Designing a minibinder against a bacterial redoxin domain

The site on this bacterial redoxin domain-containing protein poses a mixed chemical problem. Aromatic and aliphatic side chains lie among flexible, charged ones and beside a strand with backbone groups available for hydrogen bonding. A binder must cover oily surface while compensating any polar group that it takes out of water.

Target sequence: MTPQVQIWIHLDSEENTASLAVKLQELIQSVRKDGKKAYGFMIWTQGDGIKDKLTKLAEEKKIEDIAICYLPDKQKESYLKLYKVELSEKLRNIVFVYRNKRLETKFINLDAKDFKKVEDAFKAIIQ

The starting minibinder, of 83 residues: QRTIFDELLDDFFETSKGRVLALDEDNPQLPAILPIYAAYADGLDPNDPIEVIPFEVRGRNYRLVIEKGRARVYGEDGKEQPV

Backbone model:
């Protein structure tokens, strides 16, 4: 079983995004301390220009146990279509929680203060 | 049971630790990981175009084929692999 969480970041605040990154890493680390496999991804829909900001975020928050990714300018639109991520002016983030390869639940425009919802959903999968 | 997908995930996280990655350009394994999840998680429209995404795991070459709303992986010998 390979449970994972993906957080797609579109038009979210830097503060909420940084908090989501820290909380996702803490969740993954917590599950791994119990001897279980877990994977976490954060994917920014911004192009190449976001790289320096993400590098700084990863360094400042010591992010090592989740993948920090962004969409390259050249393939952004084709990848969004392939991954079925629909963007809009109102989209801040999408959180996907997977049981192995099956989507268990998703959250749209999640505030980091509500991250317990993700924790509860993910921990129920790995029980 | 471990699959090609499990190996792909393990190798991706081992090589990406502490790095910021462009999807596709900096890590050729990542473009295969996310489409597999999309295909199995949400289902695919059978009218979507055919996509063929090559990838490599531990020296072995594979093709992810997305066709008629389904995602399948084939090895170099043309045999379908479990995902």
């Amino acid at each position: 079983m390979t449970p994972q969480v993906q957080i797609w970041i579109h038009l979210d605040s830097e503060e909420n995004t940084a908090s989501l990154a820290v909380k996702l890493q803490e969740l993954i680390q917590s599950v791994r301390k119990d001897g279980k496999k877990a994977y976490g991804f954060m994917i920014w829909t911004q192009g190449d220009g976001i790289k320096d900001k993400l590098t700084k975020l990863a360094e400042e928050k010591k992010i090592e146990d989740i993948a920090i990714c962004y969409l390259p300018d050249k393939q952004k639109e084709s990848y969004l279509k392939l991954y079925k991520v629909e963007l809009s002016e109102k989209l801040r983030n999408i959180v996907f929680v997977y049981r192995n390869k099956r989507l268990e639940t998703k959250f749209i425009n999640l505030d980091a203060k509500d991250f317990k919802k993700v924790e509860d959903a993910f921990k129920a999968i790995i029980q | 049971q471990r699959t090609i997908f499990d190996e792909l995930l393990d190798d991706f996280f081992e090589t990406s630790k502490g790095r910021v990655l462009a999807l596709d350009e900096d890590n050729p394994q990542l473009p295969a990981i996310l489409p597999i999840y999309a295909a199995y998680a949400d289902g695919l429209d059978p009218n979507d175009p055919i996509e063929v995404i090559p990838f490599e795991v531990r020296g072995r070459n594979y093709r992810l084929v997305i066709e008629k709303g389904r995602a399948r992986v084939y090895g170099e010998d043309g045999k379908e692999q479990p995902v």

Every structure and every verdict on binding here comes from computation, not experiment.

The binder meets the target with two helices and their adjoining loops. Each round mutates the best design so far, and mutations are carried forward only where stated. Mutated residues always belong to the binder.

Round 1. Ala38 to Ile enlarges a second-helix residue resting against target Tyr83. Predicted affinity is essentially unchanged. Isoleucine keeps that contact and also reaches target Lys84, so there seems to be room here but little reward for filling it.

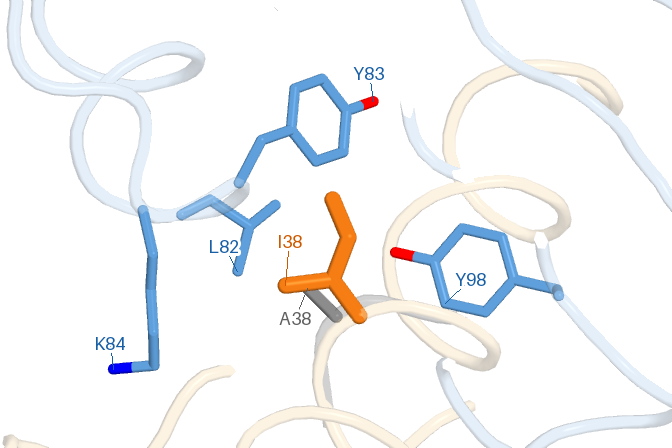
Ala38 to Ile beside target Tyr83 and Lys84, with the old side chain gray, the new one orange and target residues blue. Dashes in these pictures mark polar contacts in a single prediction; the text follows the consensus of the predictions, so the two can differ.

Round 2. Leu9 to Lys, Tyr37 to Glu, Tyr40 to Gln and Asp42 to Ser come together. On the target, Leu9 touches Thr2, Tyr39 and Phe41; Tyr37 hydrogen-bonds to Gln4 and meets Tyr98 and Lys101; Tyr40 touches Lys101; and Asp42 grazes Leu103. Predicted affinity decreases. No reliable bound arrangement emerges, so new contacts cannot be assigned. Putting charges against aromatic surface is a plausible cause.

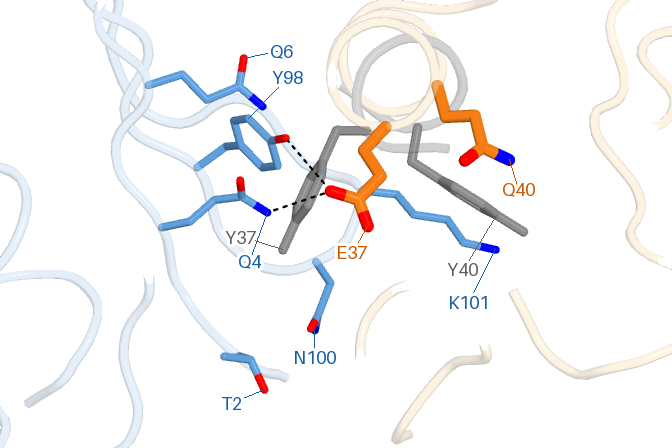
Tyr37 to Glu and Tyr40 to Gln, with target Gln4, Tyr98 and Lys101.

Round 3. Lys17 to Arg alters a loop residue lying against target Glu64. Predicted affinity holds steady. Arginine forms salt bridges with target Glu64 and Asp65, which may only repay the cost of stripping water from the charges.

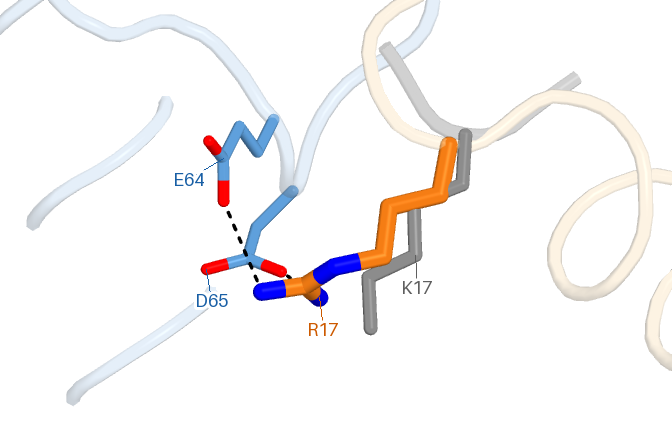
Lys17 to Arg, with target Glu64 and Asp65.

Round 4. Ala22 to Ser adds a hydroxyl where the loop between the helices touches target Tyr70. There is no real change in predicted affinity. Serine keeps the contact and gains no hydrogen bond to the target, suggesting that either small residue serves.

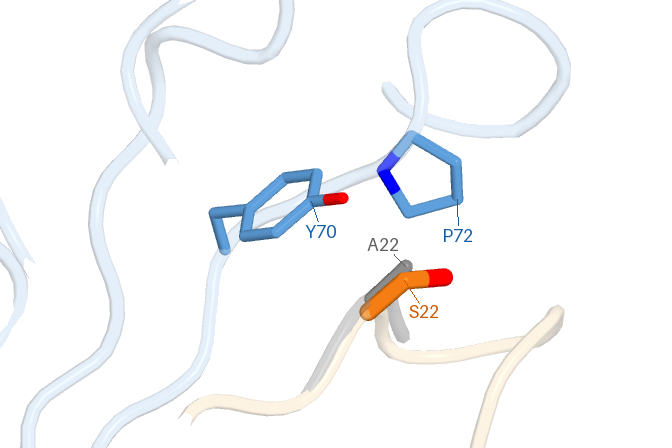
Ala22 to Ser, with target Tyr70 and Pro72.

Round 5. Asp10 to Tyr replaces a first-helix residue that forms a salt bridge with target Lys37 and a hydrogen bond with target Tyr39. Predicted affinity stays level. Both interactions vanish, though new contacts elsewhere, including a bridge from binder Asp26 to target Lys51, may compensate.

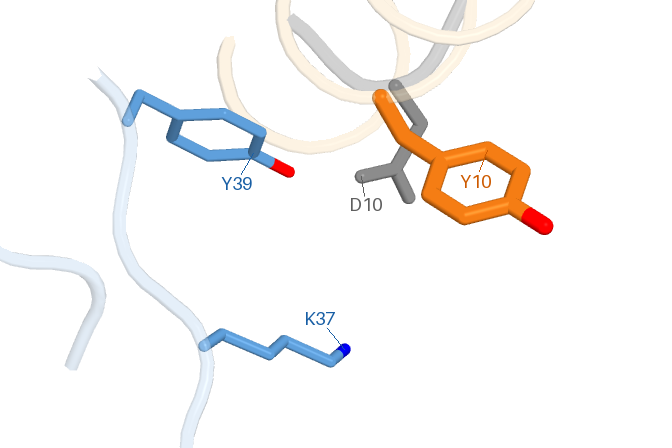
Asp10 to Tyr, with target Lys37 and Tyr39.

Round 6. Leu21 to Tyr changes a loop residue whose backbone pairs with that of target Ile68 and Tyr70. The predicted affinity is much the same. Those hydrogen bonds persist, probably because they depend little on the side chain.

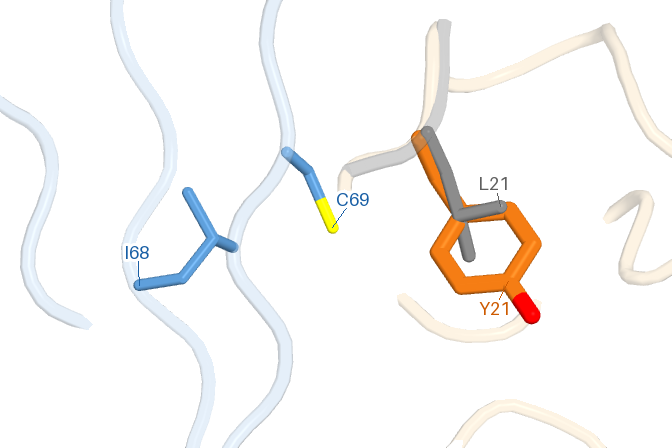
Leu21 to Tyr, with target Ile68 and Cys69.

Round 7. Glu51 to Ile removes a charge from a strand position that only brushes target Leu82. This leaves predicted affinity where it was. Isoleucine settles against that leucine, a chemically compatible contact that may be too peripheral to matter.

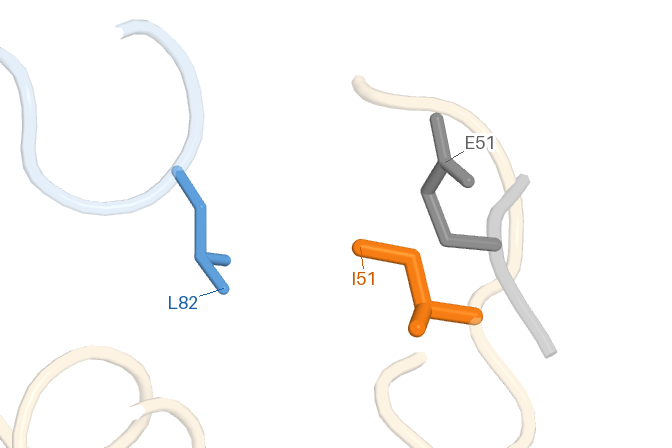
Glu51 to Ile, with target Leu82.

Round 8. Ala41 to Asp introduces a charge where the second helix meets target Tyr98 and Leu103. Predicted affinity hardly moves. Aspartate keeps only the leucine contact, while binder Asp48 gains a salt bridge to target Lys81, possibly offsetting the loss.

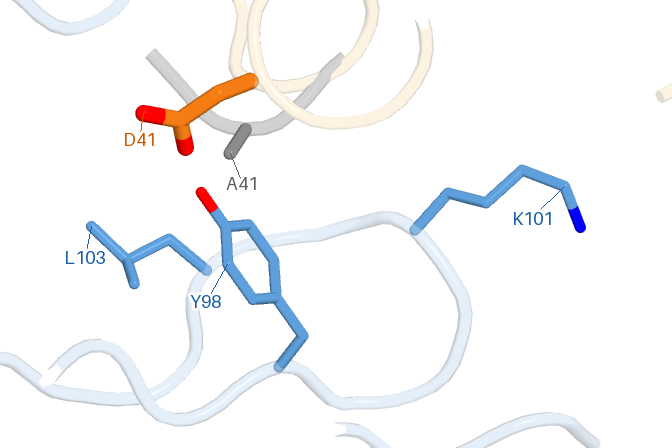
Ala41 to Asp, with target Tyr98, Lys101 and Leu103.

Round 9. Asp45 to Glu lengthens a loop residue that skims target Lys84. Predicted affinity is about the same. Glutamate finds no lasting partner on the target, consistent with a position that contributes little.

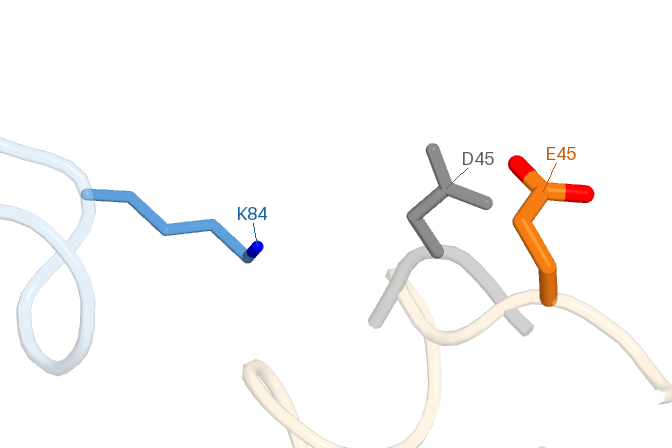
Asp45 to Glu, with target Lys84.

Round 10. Asp6 to Asn accompanies Leu30 to Trp, Leu34 to Phe and Ala41 to Trp. On the target, Asp6 grazes Thr2, Leu30 touches Phe41 and Cys69, Leu34 touches Tyr83, and Ala41 meets Tyr98 and Leu103. Together they leave predicted affinity unaltered. Asn6 hydrogen-bonds to target Asn100, Trp30 and Phe34 gather around target Tyr79, and Trp41 rests on target Leu103. Several earlier contacts disappear, so the larger rings seem to trade one set for another.

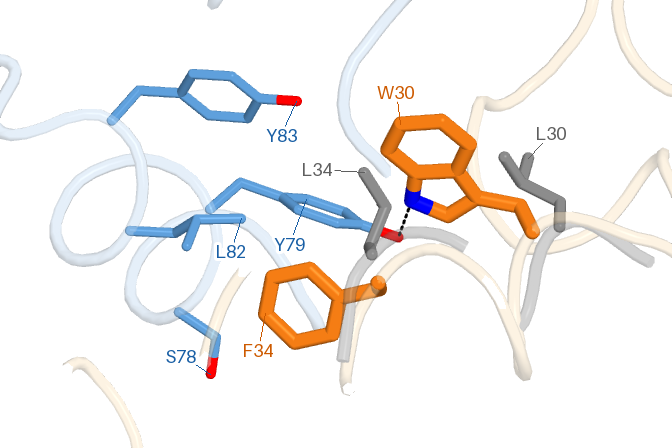
Leu34 to Phe and Leu30 to Trp near target Tyr79 and Leu82, with the old binder overlaid on the new pose.

Round 11. The mutations are Leu23 to Ala, Tyr40 to Phe, Ala41 to Ser and Gly43 to Lys. Leu23, in the central loop, pairs its backbone with target Tyr70 and touches target Leu71 and Tyr79. Tyr40 meets target Lys101, Ala41 meets target Tyr98 and Leu103, and the Gly43 backbone hydrogen-bonds to target Lys84. Predicted affinity increases, and all four are carried forward. Ala23 gives up target Leu71 but adds a backbone hydrogen bond to target Tyr79. Phe40 keeps its partner, Ser41 has no stable one, and Lys43 adds packing against target Lys84. A smaller residue at 23 may let the loop sit more closely, although no mutation is tested alone.

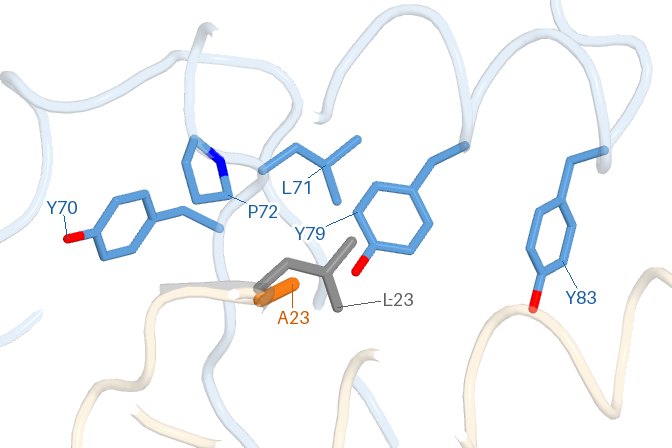
Leu23 to Ala, with target Tyr70, Leu71 and Tyr79.

Round 12. Phe5 to Val, Phe13 to Leu, Tyr37 to Phe and Phe40 to Trp alter aromatics in both helices. Phe5 and Phe40 touch target Lys101; Phe13 nestles among target Tyr39, Phe41, Ile66 and Ala67; and Tyr37 hydrogen-bonds to target Gln4 while touching target Tyr98 and Lys101. Predicted affinity decreases sharply. Val5 loses steady contact, Leu13 retains only target Tyr39, and Phe37 still packs but cannot make the hydrogen bond. Trp40 stays on target Lys101. Lost first-helix packing and the missing hydroxyl are both plausible causes.

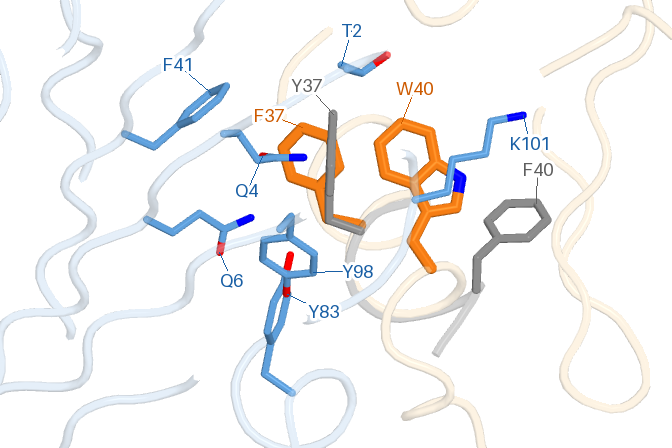
Tyr37 to Phe and Phe40 to Trp, with target Gln4, Phe41 and Lys101.

Round 13. Pro35 to His changes a second-helix residue lying against target Tyr79 and Leu82. The result is an increase in predicted affinity, and His35 is kept. Its partners are the same, so direct contacts do not explain the gain. Removing a proline may relax the helix: binder Leu30 and Leu34 regain target Phe41 and Tyr83, respectively, and binder Ser41 hydrogen-bonds to the backbone of target Leu103.

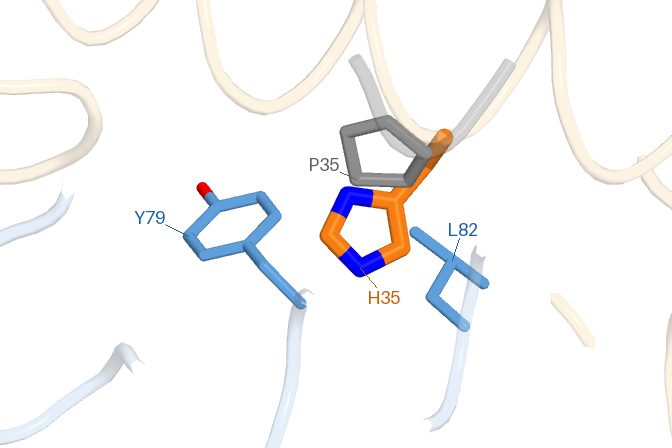
Pro35 to His, with target Tyr79 and Leu82.

Round 14. Asp42 to Phe replaces a residue just past the second helix that forms a salt bridge with target Arg102. Predicted affinity increases greatly, and this becomes the best design so far. The ring lies among target Tyr83, Lys84, Phe96 and Leu103. Burying this largely hydrophobic patch probably yields much more than a salt bridge that must compete with water.

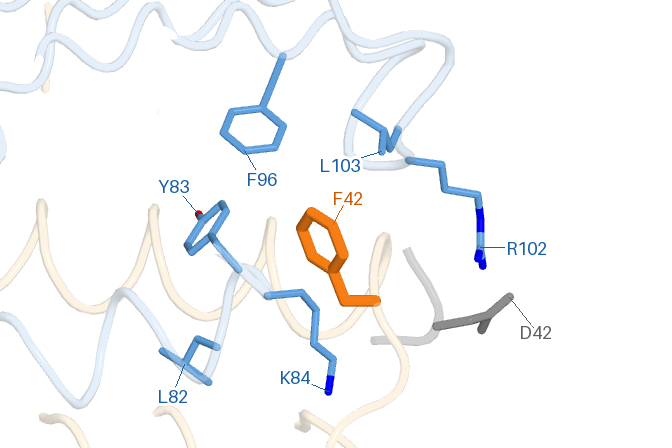
Asp42 to Phe, with target Tyr83, Lys84, Phe96, Arg102 and Leu103.

Round 15. Ala23 to Phe enlarges the loop residue whose backbone hydrogen-bonds to target Tyr70 and Tyr79. Predicted affinity decreases. The ring touches target Ile43, Cys69, Leu71 and Tyr79, but the hydrogen bond to Tyr79 is gone. Leucine here also lacks that bond, suggesting that bulk holds the loop in a less favorable position despite the added contacts.

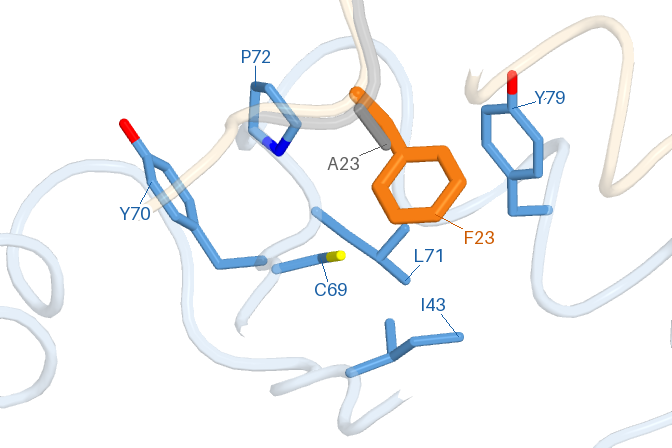
Ala23 to Phe, with target Ile43, Cys69, Leu71 and Tyr79.

Round 16. Phe40 to Asp puts an acid where a ring leans on target Lys101 and Arg102. Predicted affinity shows no clear change. Aspartate forms salt bridges with both, so charge pairing apparently substitutes for packing along these long, basic side chains.

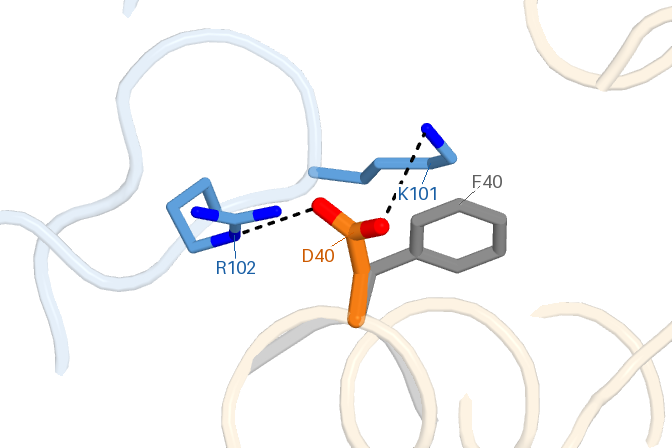
Phe40 to Asp, with target Lys101 and Arg102.

Round 17. Lys43 to Met neutralizes a loop residue whose backbone hydrogen-bonds to target Lys84. Predicted affinity remains similar. The bond survives, and the positive charge appears dispensable.

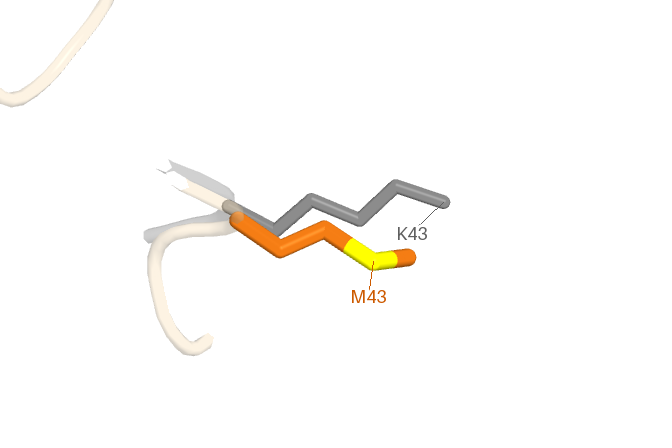
Lys43 to Met, with no target residue near enough to be drawn.

Round 18. Leu30 to Ile, Ile36 to Asp, Tyr37 to Trp and Lys43 to Gln are combined. On the target, Leu30 touches Phe41 and Cys69, Ile36 grazes Lys101, Tyr37 hydrogen-bonds to Gln4 amid Phe41, Tyr98 and Lys101, and the Lys43 backbone bonds to Lys84. A decrease in predicted affinity follows. Asp36 gains a salt bridge to target Lys101 and Gln43 keeps the backbone bond, but Ile30 loses target Phe41 and Trp37 packs without the hydrogen bond. Either loss could be responsible.

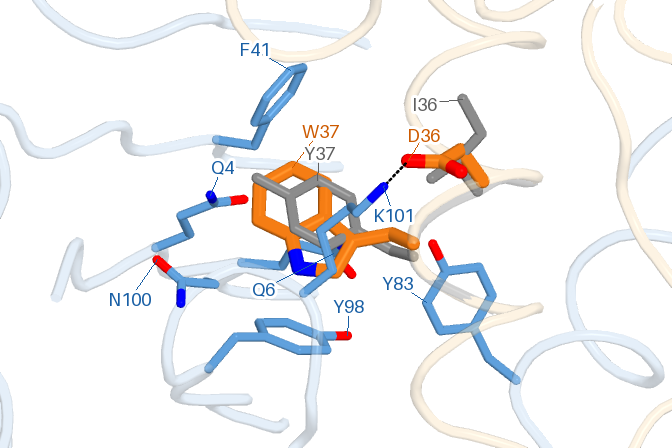
Tyr37 to Trp and Ile36 to Asp, with target Gln4, Tyr98 and Lys101.

Round 19. Val83 to Tyr changes the binder's C-terminal residue, whose backbone hydrogen-bonds to target Lys101. Predicted affinity is effectively the same. Tyrosine keeps the bond and leans on the lysine, but a chain end may be too mobile to profit.

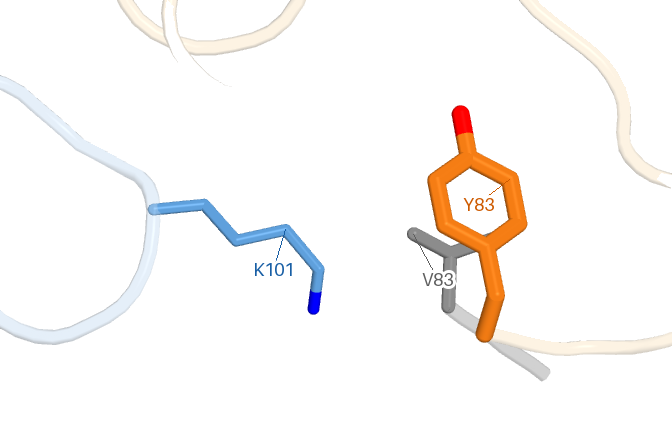
Binder Val83 to Tyr, with target Lys101.

The best design overall comes from round 14, with a confidently modelled interface and far higher predicted affinity than the start. It carries Leu23 to Ala, Pro35 to His, Tyr40 to Phe, Ala41 to Ser, Asp42 to Phe and Gly43 to Lys.

Its sequence: QRTIFDELLDDFFETSKGRVLAADEDNPQLPAILHIYAAFSFKLDPNDPIEVIPFEVRGRNYRLVIEKGRARVYGEDGKEQPV

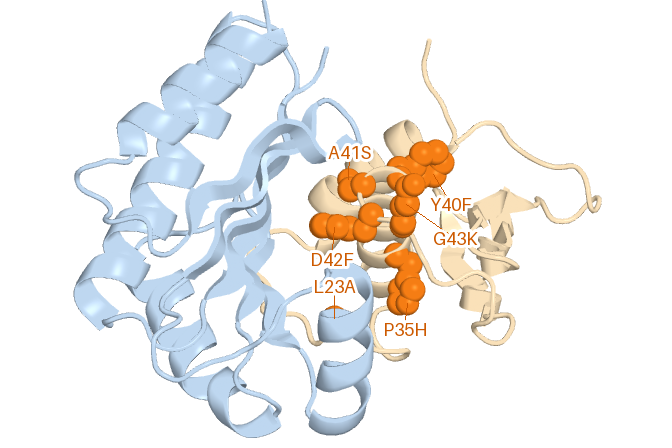
The final complex, with the target pale blue, the binder pale orange and side chains that differ from the start as orange spheres.

The predictions most clearly favor phenylalanine at binder position 42, against target Tyr83, Phe96 and Leu103, and also prefer histidine to proline at 35. They support keeping binder Phe5, Leu9 and Phe13 in the first helix, and Tyr37 with its hydrogen bond to target Gln4, although that evidence comes entirely from combined mutations. In the central loop, they favor backbone pairing with target Ile68 and Tyr70 and a small side chain at binder position 23. Binder position 40 accepts either a ring or an acid, and extra peripheral salt bridges bring little predicted benefit. The changes to avoid are a bulky ring at 23 and, more tentatively, replacing Tyr37 or putting smaller or charged residues on the first helix's hydrophobic face.